A patch of β-strands, rich in hydrophobic side chains and bordered by charged ones, forms the surface that this minibinder covers on ribosome maturation factor RimM from Porphyromonas. The binder has 91 residues and lays its second and third helices across the patch. Every structure and every effect on binding described here comes from computation rather than experiment.

Target sequence: MVNHIDNSQLVPYGNIRKTHGHKGNFVVTLENEALLELEPDFIFIEIDGIPVPFRVQEMSGTRDHLITAVSRVSSGEEAERLRGAKVYVLKSLYDEQVDLDNMEELSLYHLIGYSVIHSSGDQIGALSAIDESTANILLILETKEGEEIYVPFVEDWIIGLDHQKRLIELDCPLEILVLNEK

Starting binder: MSEYLRYIIEEVRRVLEELRRRAKDKLSQQIAKMSVAIFDQILRKSKSEEEAEEILENFLEFLIDYISRNFSDVMDVEELRRRLEEVKRRR

Backbone model:
Amino acid sequence: MVNHIDNSQLVPYGNIRKTHGHKGNFVVTLENEALLELEPDFIFIEIDGIPVPFRVQEMSGTRDHLITAVSRVSSGEEAERLRGAKVYVLKSLYDEQVDLDNMEELSLYHLIGYSVIHSSGDQIGALSAIDESTANILLILETKEGEEIYVPFVEDWIIGLDHQKRLIELDCPLEILVLNEK
Amino acid sequence: MSEYLRYIIEEVRRVLEELRRRAKDKLSQQIAKMSVAIFDQILRKSKSEEEAEEILENFLEFLIDYISRNFSDVMDVEELRRRLEEVKRRR
Repeated sequence: MVNHIDNSQLVPYGNIRKTHGHKGNFVVTLENEALLELEPDFIFIEIDGIPVPFRVQEMSGTRDHLITAVSRVSSGEEAERLRGAKVYVLKSLYDEQVDLDNMEELSLYHLIGYSVIHSSGDQIGALSAIDESTANILLILETKEGEEIYVPFVEDWIIGLDHQKRLIELDCPLEILVLNEK
Repeated sequence: MSEYLRYIIEEVRRVLEELRRRAKDKLSQQIAKMSVAIFDQILRKSKSEEEAEEILENFLEFLIDYISRNFSDVMDVEELRRRLEEVKRRR
């Protein structure tokens, strides 16, 4: 089981693919090419399940591969220890720059904090987290009472998104909501 | 884990709680909560004192930068800077 990271404040950015040179640089492969434009001051590298912040000193590259230098990583041996690590950025940075009209590259993590209503009209709660620990992505909804409801992410079940009201209209089978009760 | 690291972590925790108390905007409250959660994990998950020092140093750099940019009028990062220098000297 992959350790869970509190993802309410962070958005997936990419992974460290390999080292580059002998001075501690490494290549980050981005989750998608749209993220190339973010230009973060800090990235968060997962070390033993902990998202550790590193100041970005340089990022350059094309498409979705960024040659990256960060503070405190100055040798090939140090960079090699980071191979394969997951990389995140602050949700606030992503949210300020995301293109809401490009739904194919919109991160589900942007939607954290949105209110969720069912197509029947019932208010379910708010999207509080995304669980990607398995191949089946789960939406974690939090009710007003503080209960968590786990709903499989099925694109066809998202029948409405209102970004100005920060609202998701969800058309999932009601049986899924009842199974989470009690 | 050494008394030195525990002391620094507790001092940083105190600054983080001040940030949570002073922050009025939603983003800064969320950053403070994330930072506390990360600090709670450092002692439990670090493989060595040297690794913990590296993680703490990076985290202090992040906090100093964030507070300086967003809270310079209400918070003083001098204590965090002193702690960062202490960690650097031991390395």

At the start, binder helix 2 meets target residues including Q9, F44, I50 and P51, while helix 3 crosses F42 and the stretch from V52 to F54. Substitutions are always in the binder, and each design is made from the best design so far.

The first design combines N58E and D65E in helix 3. Binder N58 rests against target P53, F54 and R72, and binder D65 against target F42. With both substitutions, predicted binding falls far short of the start. No reliable binding geometry emerges, and the two effects cannot be separated.

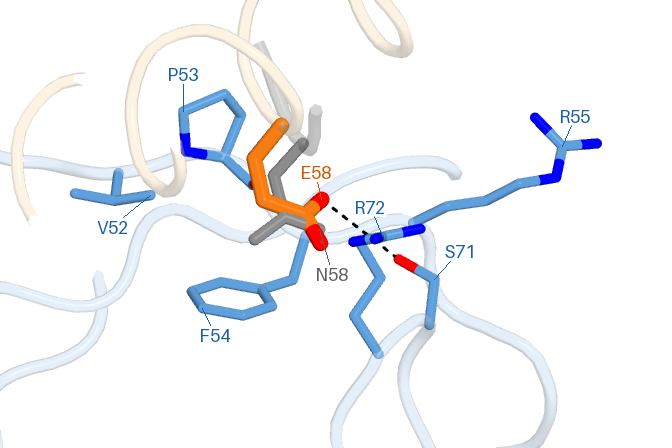
N58E beside target P53, F54 and R72, with the old side chain gray, the new one orange and target residues blue. These views use one predicted model apiece and draw its polar contacts as dashes; the text follows the consensus of the predictions, so the two can differ.

Next, N58E comes with I38L, which changes a helix 2 residue touching target P51. This variant is predicted to bind far worse, and its position on the target is uncertain. Suspicion falls on N58E, which both designs share.

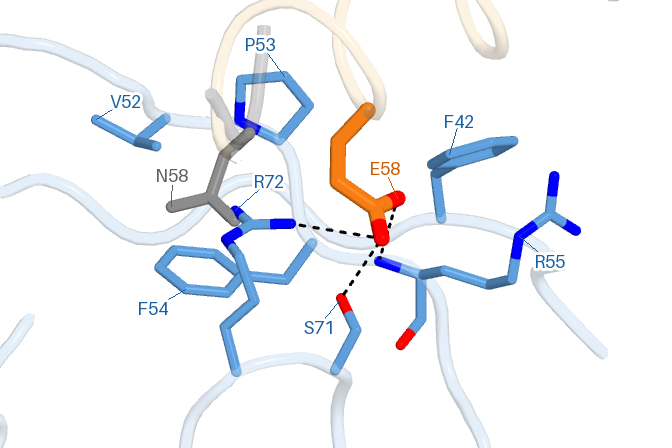
N58E with target V52, P53, F54 and R72.

I55T and F62V shrink two hydrophobic side chains of helix 3. Binder I55 touches target V52, while binder F62 sits among target F42, F44, P53 and L90. The pair is very harmful to modelled binding and leaves no dependable complex. Lost hydrophobic contact at either site could be responsible.

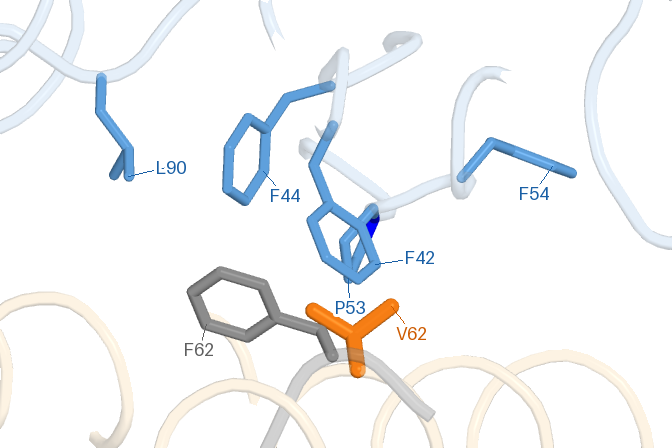
F62V laid onto the earlier pose, with target F42, F44, P53 and L90.

N58H and F62I put a ring next to target F54 and remove one next to target F42 and F44. This design is expected to trail the start by a wide margin. Without a trustworthy pose, crowding at binder position 58 and a gap at 62 both remain possible.

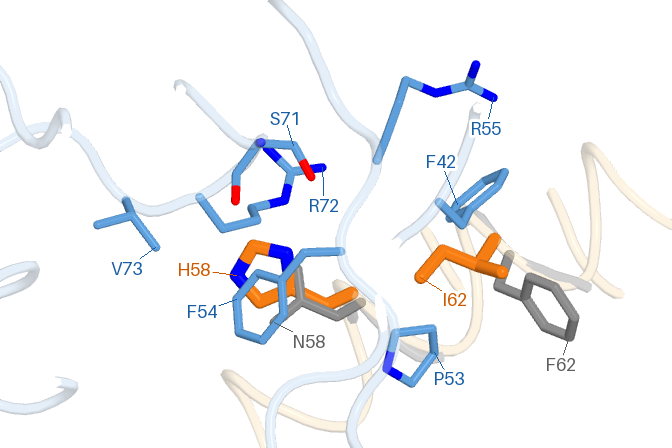
N58H and F62I laid onto the earlier pose, near target F42, P53, F54 and R72.

E57D shortens a helix 3 side chain that forms a salt bridge with target R72, and F62H places a polar ring among the target's phenylalanines. The variant binds far worse in the prediction, with no settled placement. A strained salt bridge or the cost of burying histidine might explain it.

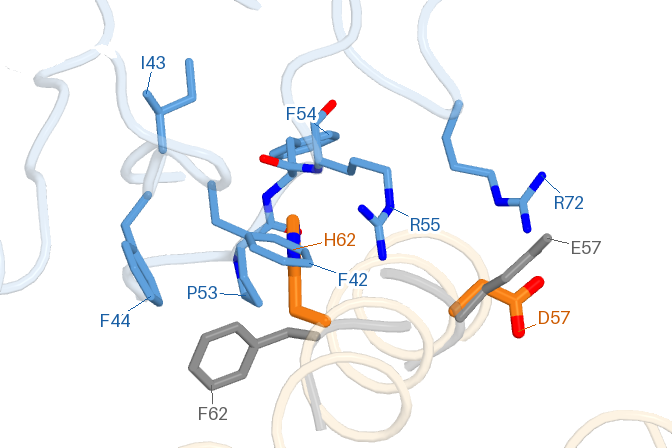
F62H and E57D laid onto the earlier pose, near target F42, F44 and R72.

Now N58E appears alone, replacing the asparagine against target P53, F54 and R72. It is severely harmful to predicted binding, and the pose is again unresolved. This substitution would thus suffice to explain the first two results. Glutamate beside an arginine looks attractive, but a longer, charged side chain probably fits poorly so close to the strand, where it would have to shed water.

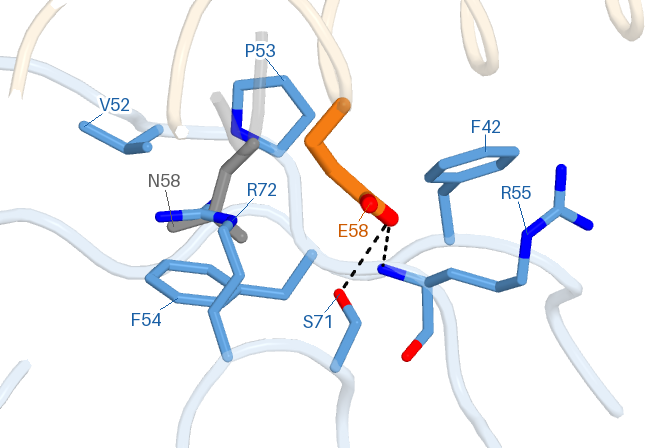
N58E among target F42, P53, F54 and R72.

I38Y accompanies N58E, putting a large aromatic side chain where isoleucine meets target P51. Binding is expected to fall far below that of the start, and no clear complex forms. Whatever tyrosine does alone, it does not offset the glutamate.

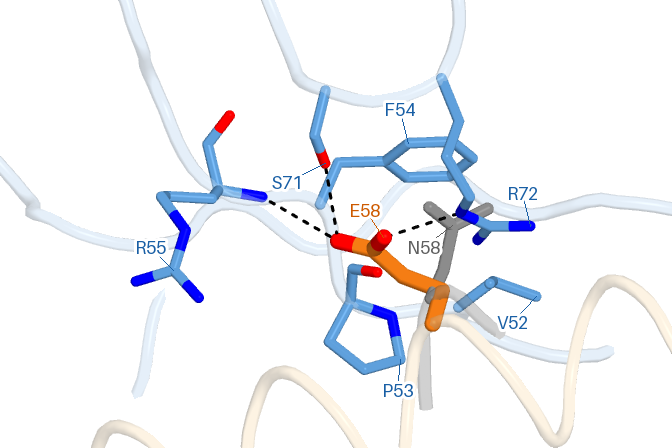
N58E near target P53, F54, S71 and R72.

V74L enlarges a binder loop residue that has no lasting contact with the target. This variant is predicted to bind better and becomes the best design so far, so V74L is carried forward. Leucine makes no stable target contact either, although binder I55 now reaches target I50. The effect may be indirect, and the contacts do not establish its cause.

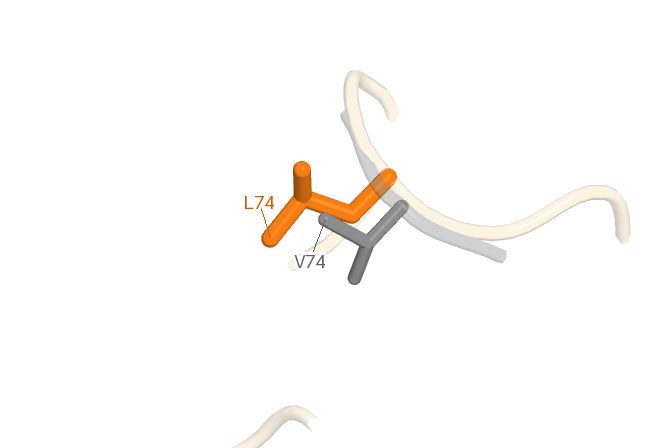
V74L, with no target residue close enough to draw.

On this background, K47E is paired with N58E. Binder K47, in a loop, forms a salt bridge with target D48, and binder N58 now touches target V52 and F54 and hydrogen-bonds to R72. The pair is very damaging to computed binding, leaving the pose undetermined. Repulsion from target D48 is plausible, but N58E could account for the loss unaided.

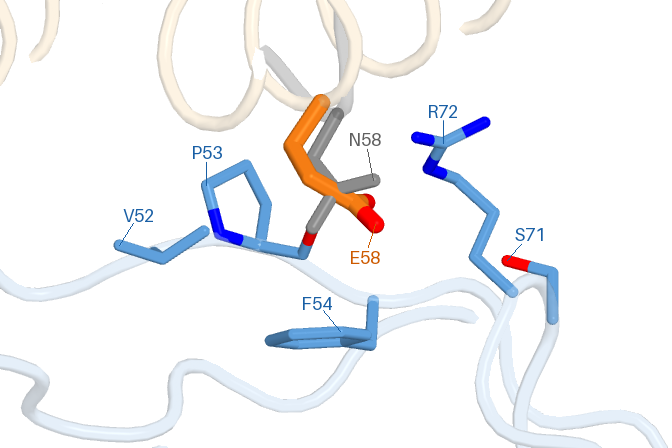
N58E laid onto the earlier pose, with target V52, F54 and R72.

F62V alone removes the ring that lies against target F42, F44 and P53. The variant is expected to fall far short of the best design so far and cannot be placed reliably. Valine is probably too small to span these three residues.

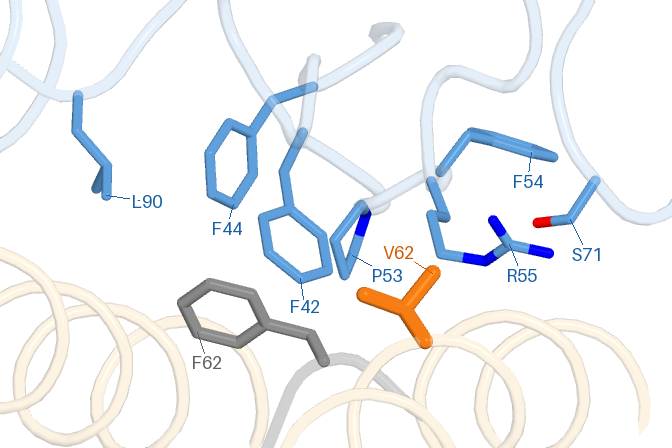
F62V facing target F42, F44, P53 and L90.

F62I offers the same target residues a somewhat larger aliphatic side chain. It too is predicted to bind far worse, with no convincing pose. Hydrophobicity alone seems insufficient: the site likely prefers a broad, flat ring, and β-branched residues such as valine and isoleucine can also sit awkwardly in a helix.

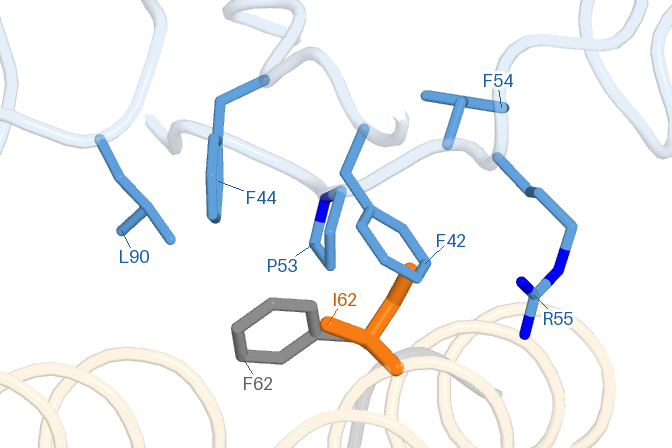
F62I facing target F42, F44, P53 and L90.

E61L replaces a helix 3 glutamate that only grazes target F42, R55, S71 and R72. The predicted harm to binding is large. Leucine settles against target R72 and binder M34 gains contact with target Q9 and F44, but binder N58 loses target F54. A negative charge near two arginines may be valuable even with little direct contact.

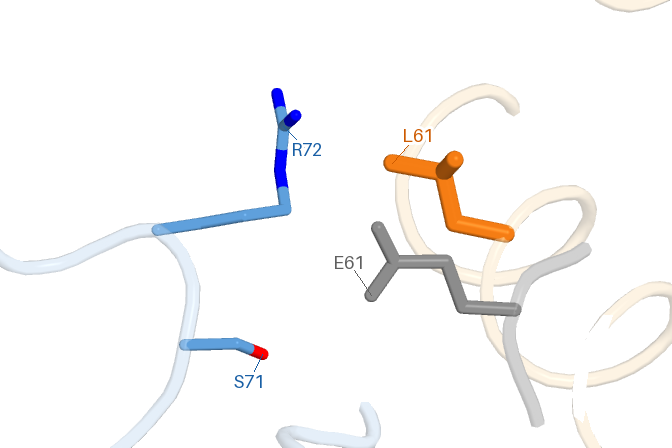
E61L beside target S71 and R72.

Q41E changes a helix 2 residue lying against target I50, while E54A trims a helix 3 residue that brushes target R81. Together they are expected to surpass the best design so far in binding, and both are kept. Binder E41 still touches target I50, and binder A54 has no regular partner. Binder I38 gains target I5, while binder K45, K47 and I55 each lose some packing. These shifts do not clearly explain the gain, and neither substitution can be credited alone.

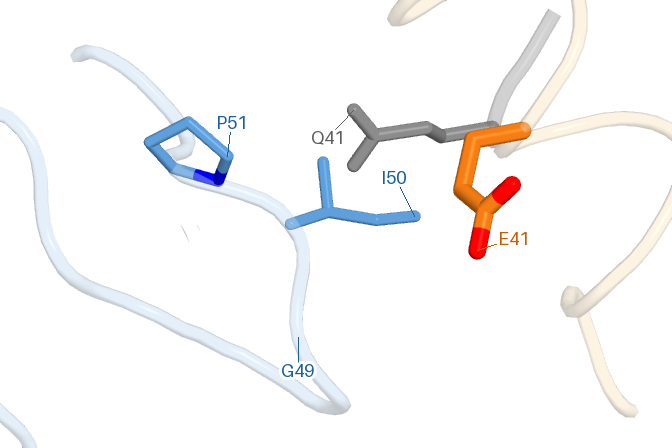
Q41E beside target G49, I50 and P51.

R69E reverses a helix 3 charge that pairs with target D41 but also lies near target R55. The variant binds far worse in the model. Glutamate now sits near the like charge of D41, and binder F59 loses contact with target V52. Turning a salt bridge into a repulsion is the likely cause.

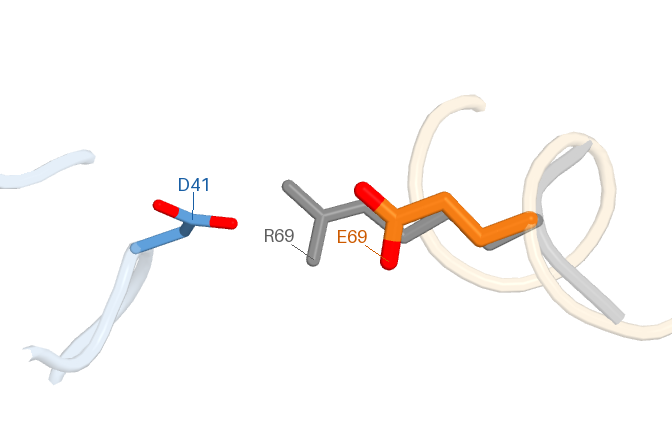
R69E and target D41, with the old binder laid onto the new pose.

I55F enlarges the helix 3 side chain touching target V52. It benefits predicted binding and is carried forward. Phenylalanine reaches target I47 and I50 as well as V52, probably covering this hydrophobic patch more fully. Contacts shift elsewhere too: binder I31 and M34 gain target Q9, binder I38 trades target I5 for F44, and binder F59 loses target V52.

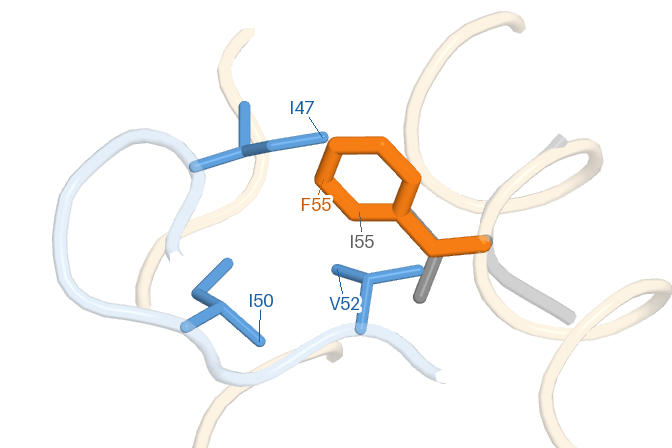
I55F with target I47, I50 and V52.

E61R and R69N alter two charges on helix 3. Binder E61 now lies against target F42 and forms a salt bridge with R55, while binder R69 pairs with target D41. Binding is expected to fall far short of the best design so far, and no credible pose remains. Losing either salt bridge could contribute, as could placing an arginine beside target R55.

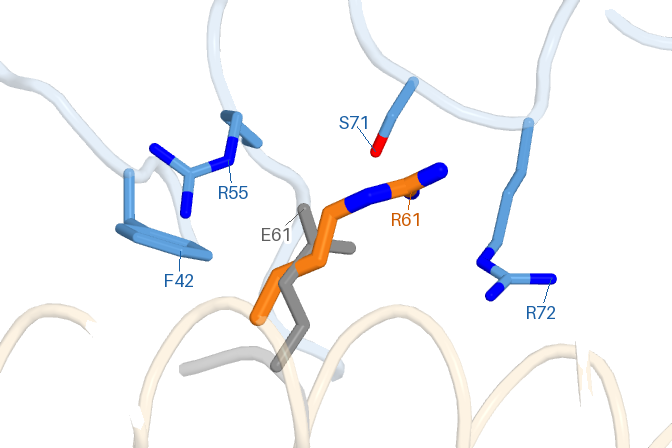
E61R laid onto the earlier pose, near target F42, R55 and R72.

The best design overall carries Q41E, E54A, I55F and V74L. Its interface is modelled with confidence, and it is predicted to bind far better than the start.

Final binder: MSEYLRYIIEEVRRVLEELRRRAKDKLSQQIAKMSVAIFDEILRKSKSEEEAEAFLENFLEFLIDYISRNFSDLMDVEELRRRLEEVKRRR

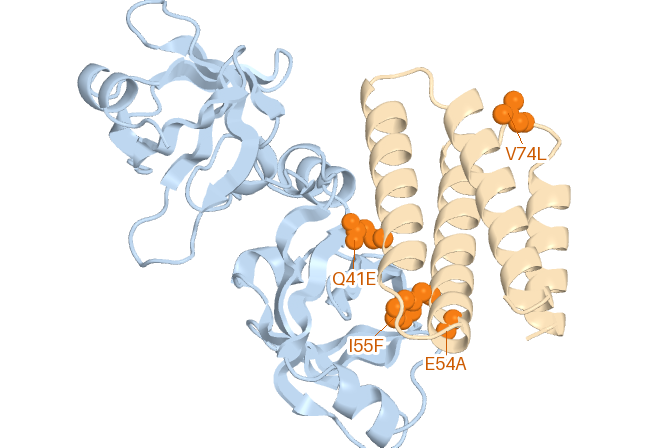
The whole final complex, with the target pale blue, the binder pale orange and side chains that differ from the start as orange spheres.

For this target, the predictions favor two aromatic anchors on binder helix 3: F62 against target F42, F44, P53 and L90, and F55 across target I47, I50 and V52. Between them they favor the compact, neutral binder N58, hydrogen-bonded to target R72. Around this core they favor complementary charges, with binder E61 near target R55 and binder R69 near target D41. Binder L74 and the pairing of E41 with A54 are also preferred, for less clear reasons. The predictions argue against glutamate at binder position 58, valine or isoleucine at 62, trading the acid at 61 for leucine, and a negative charge at 69.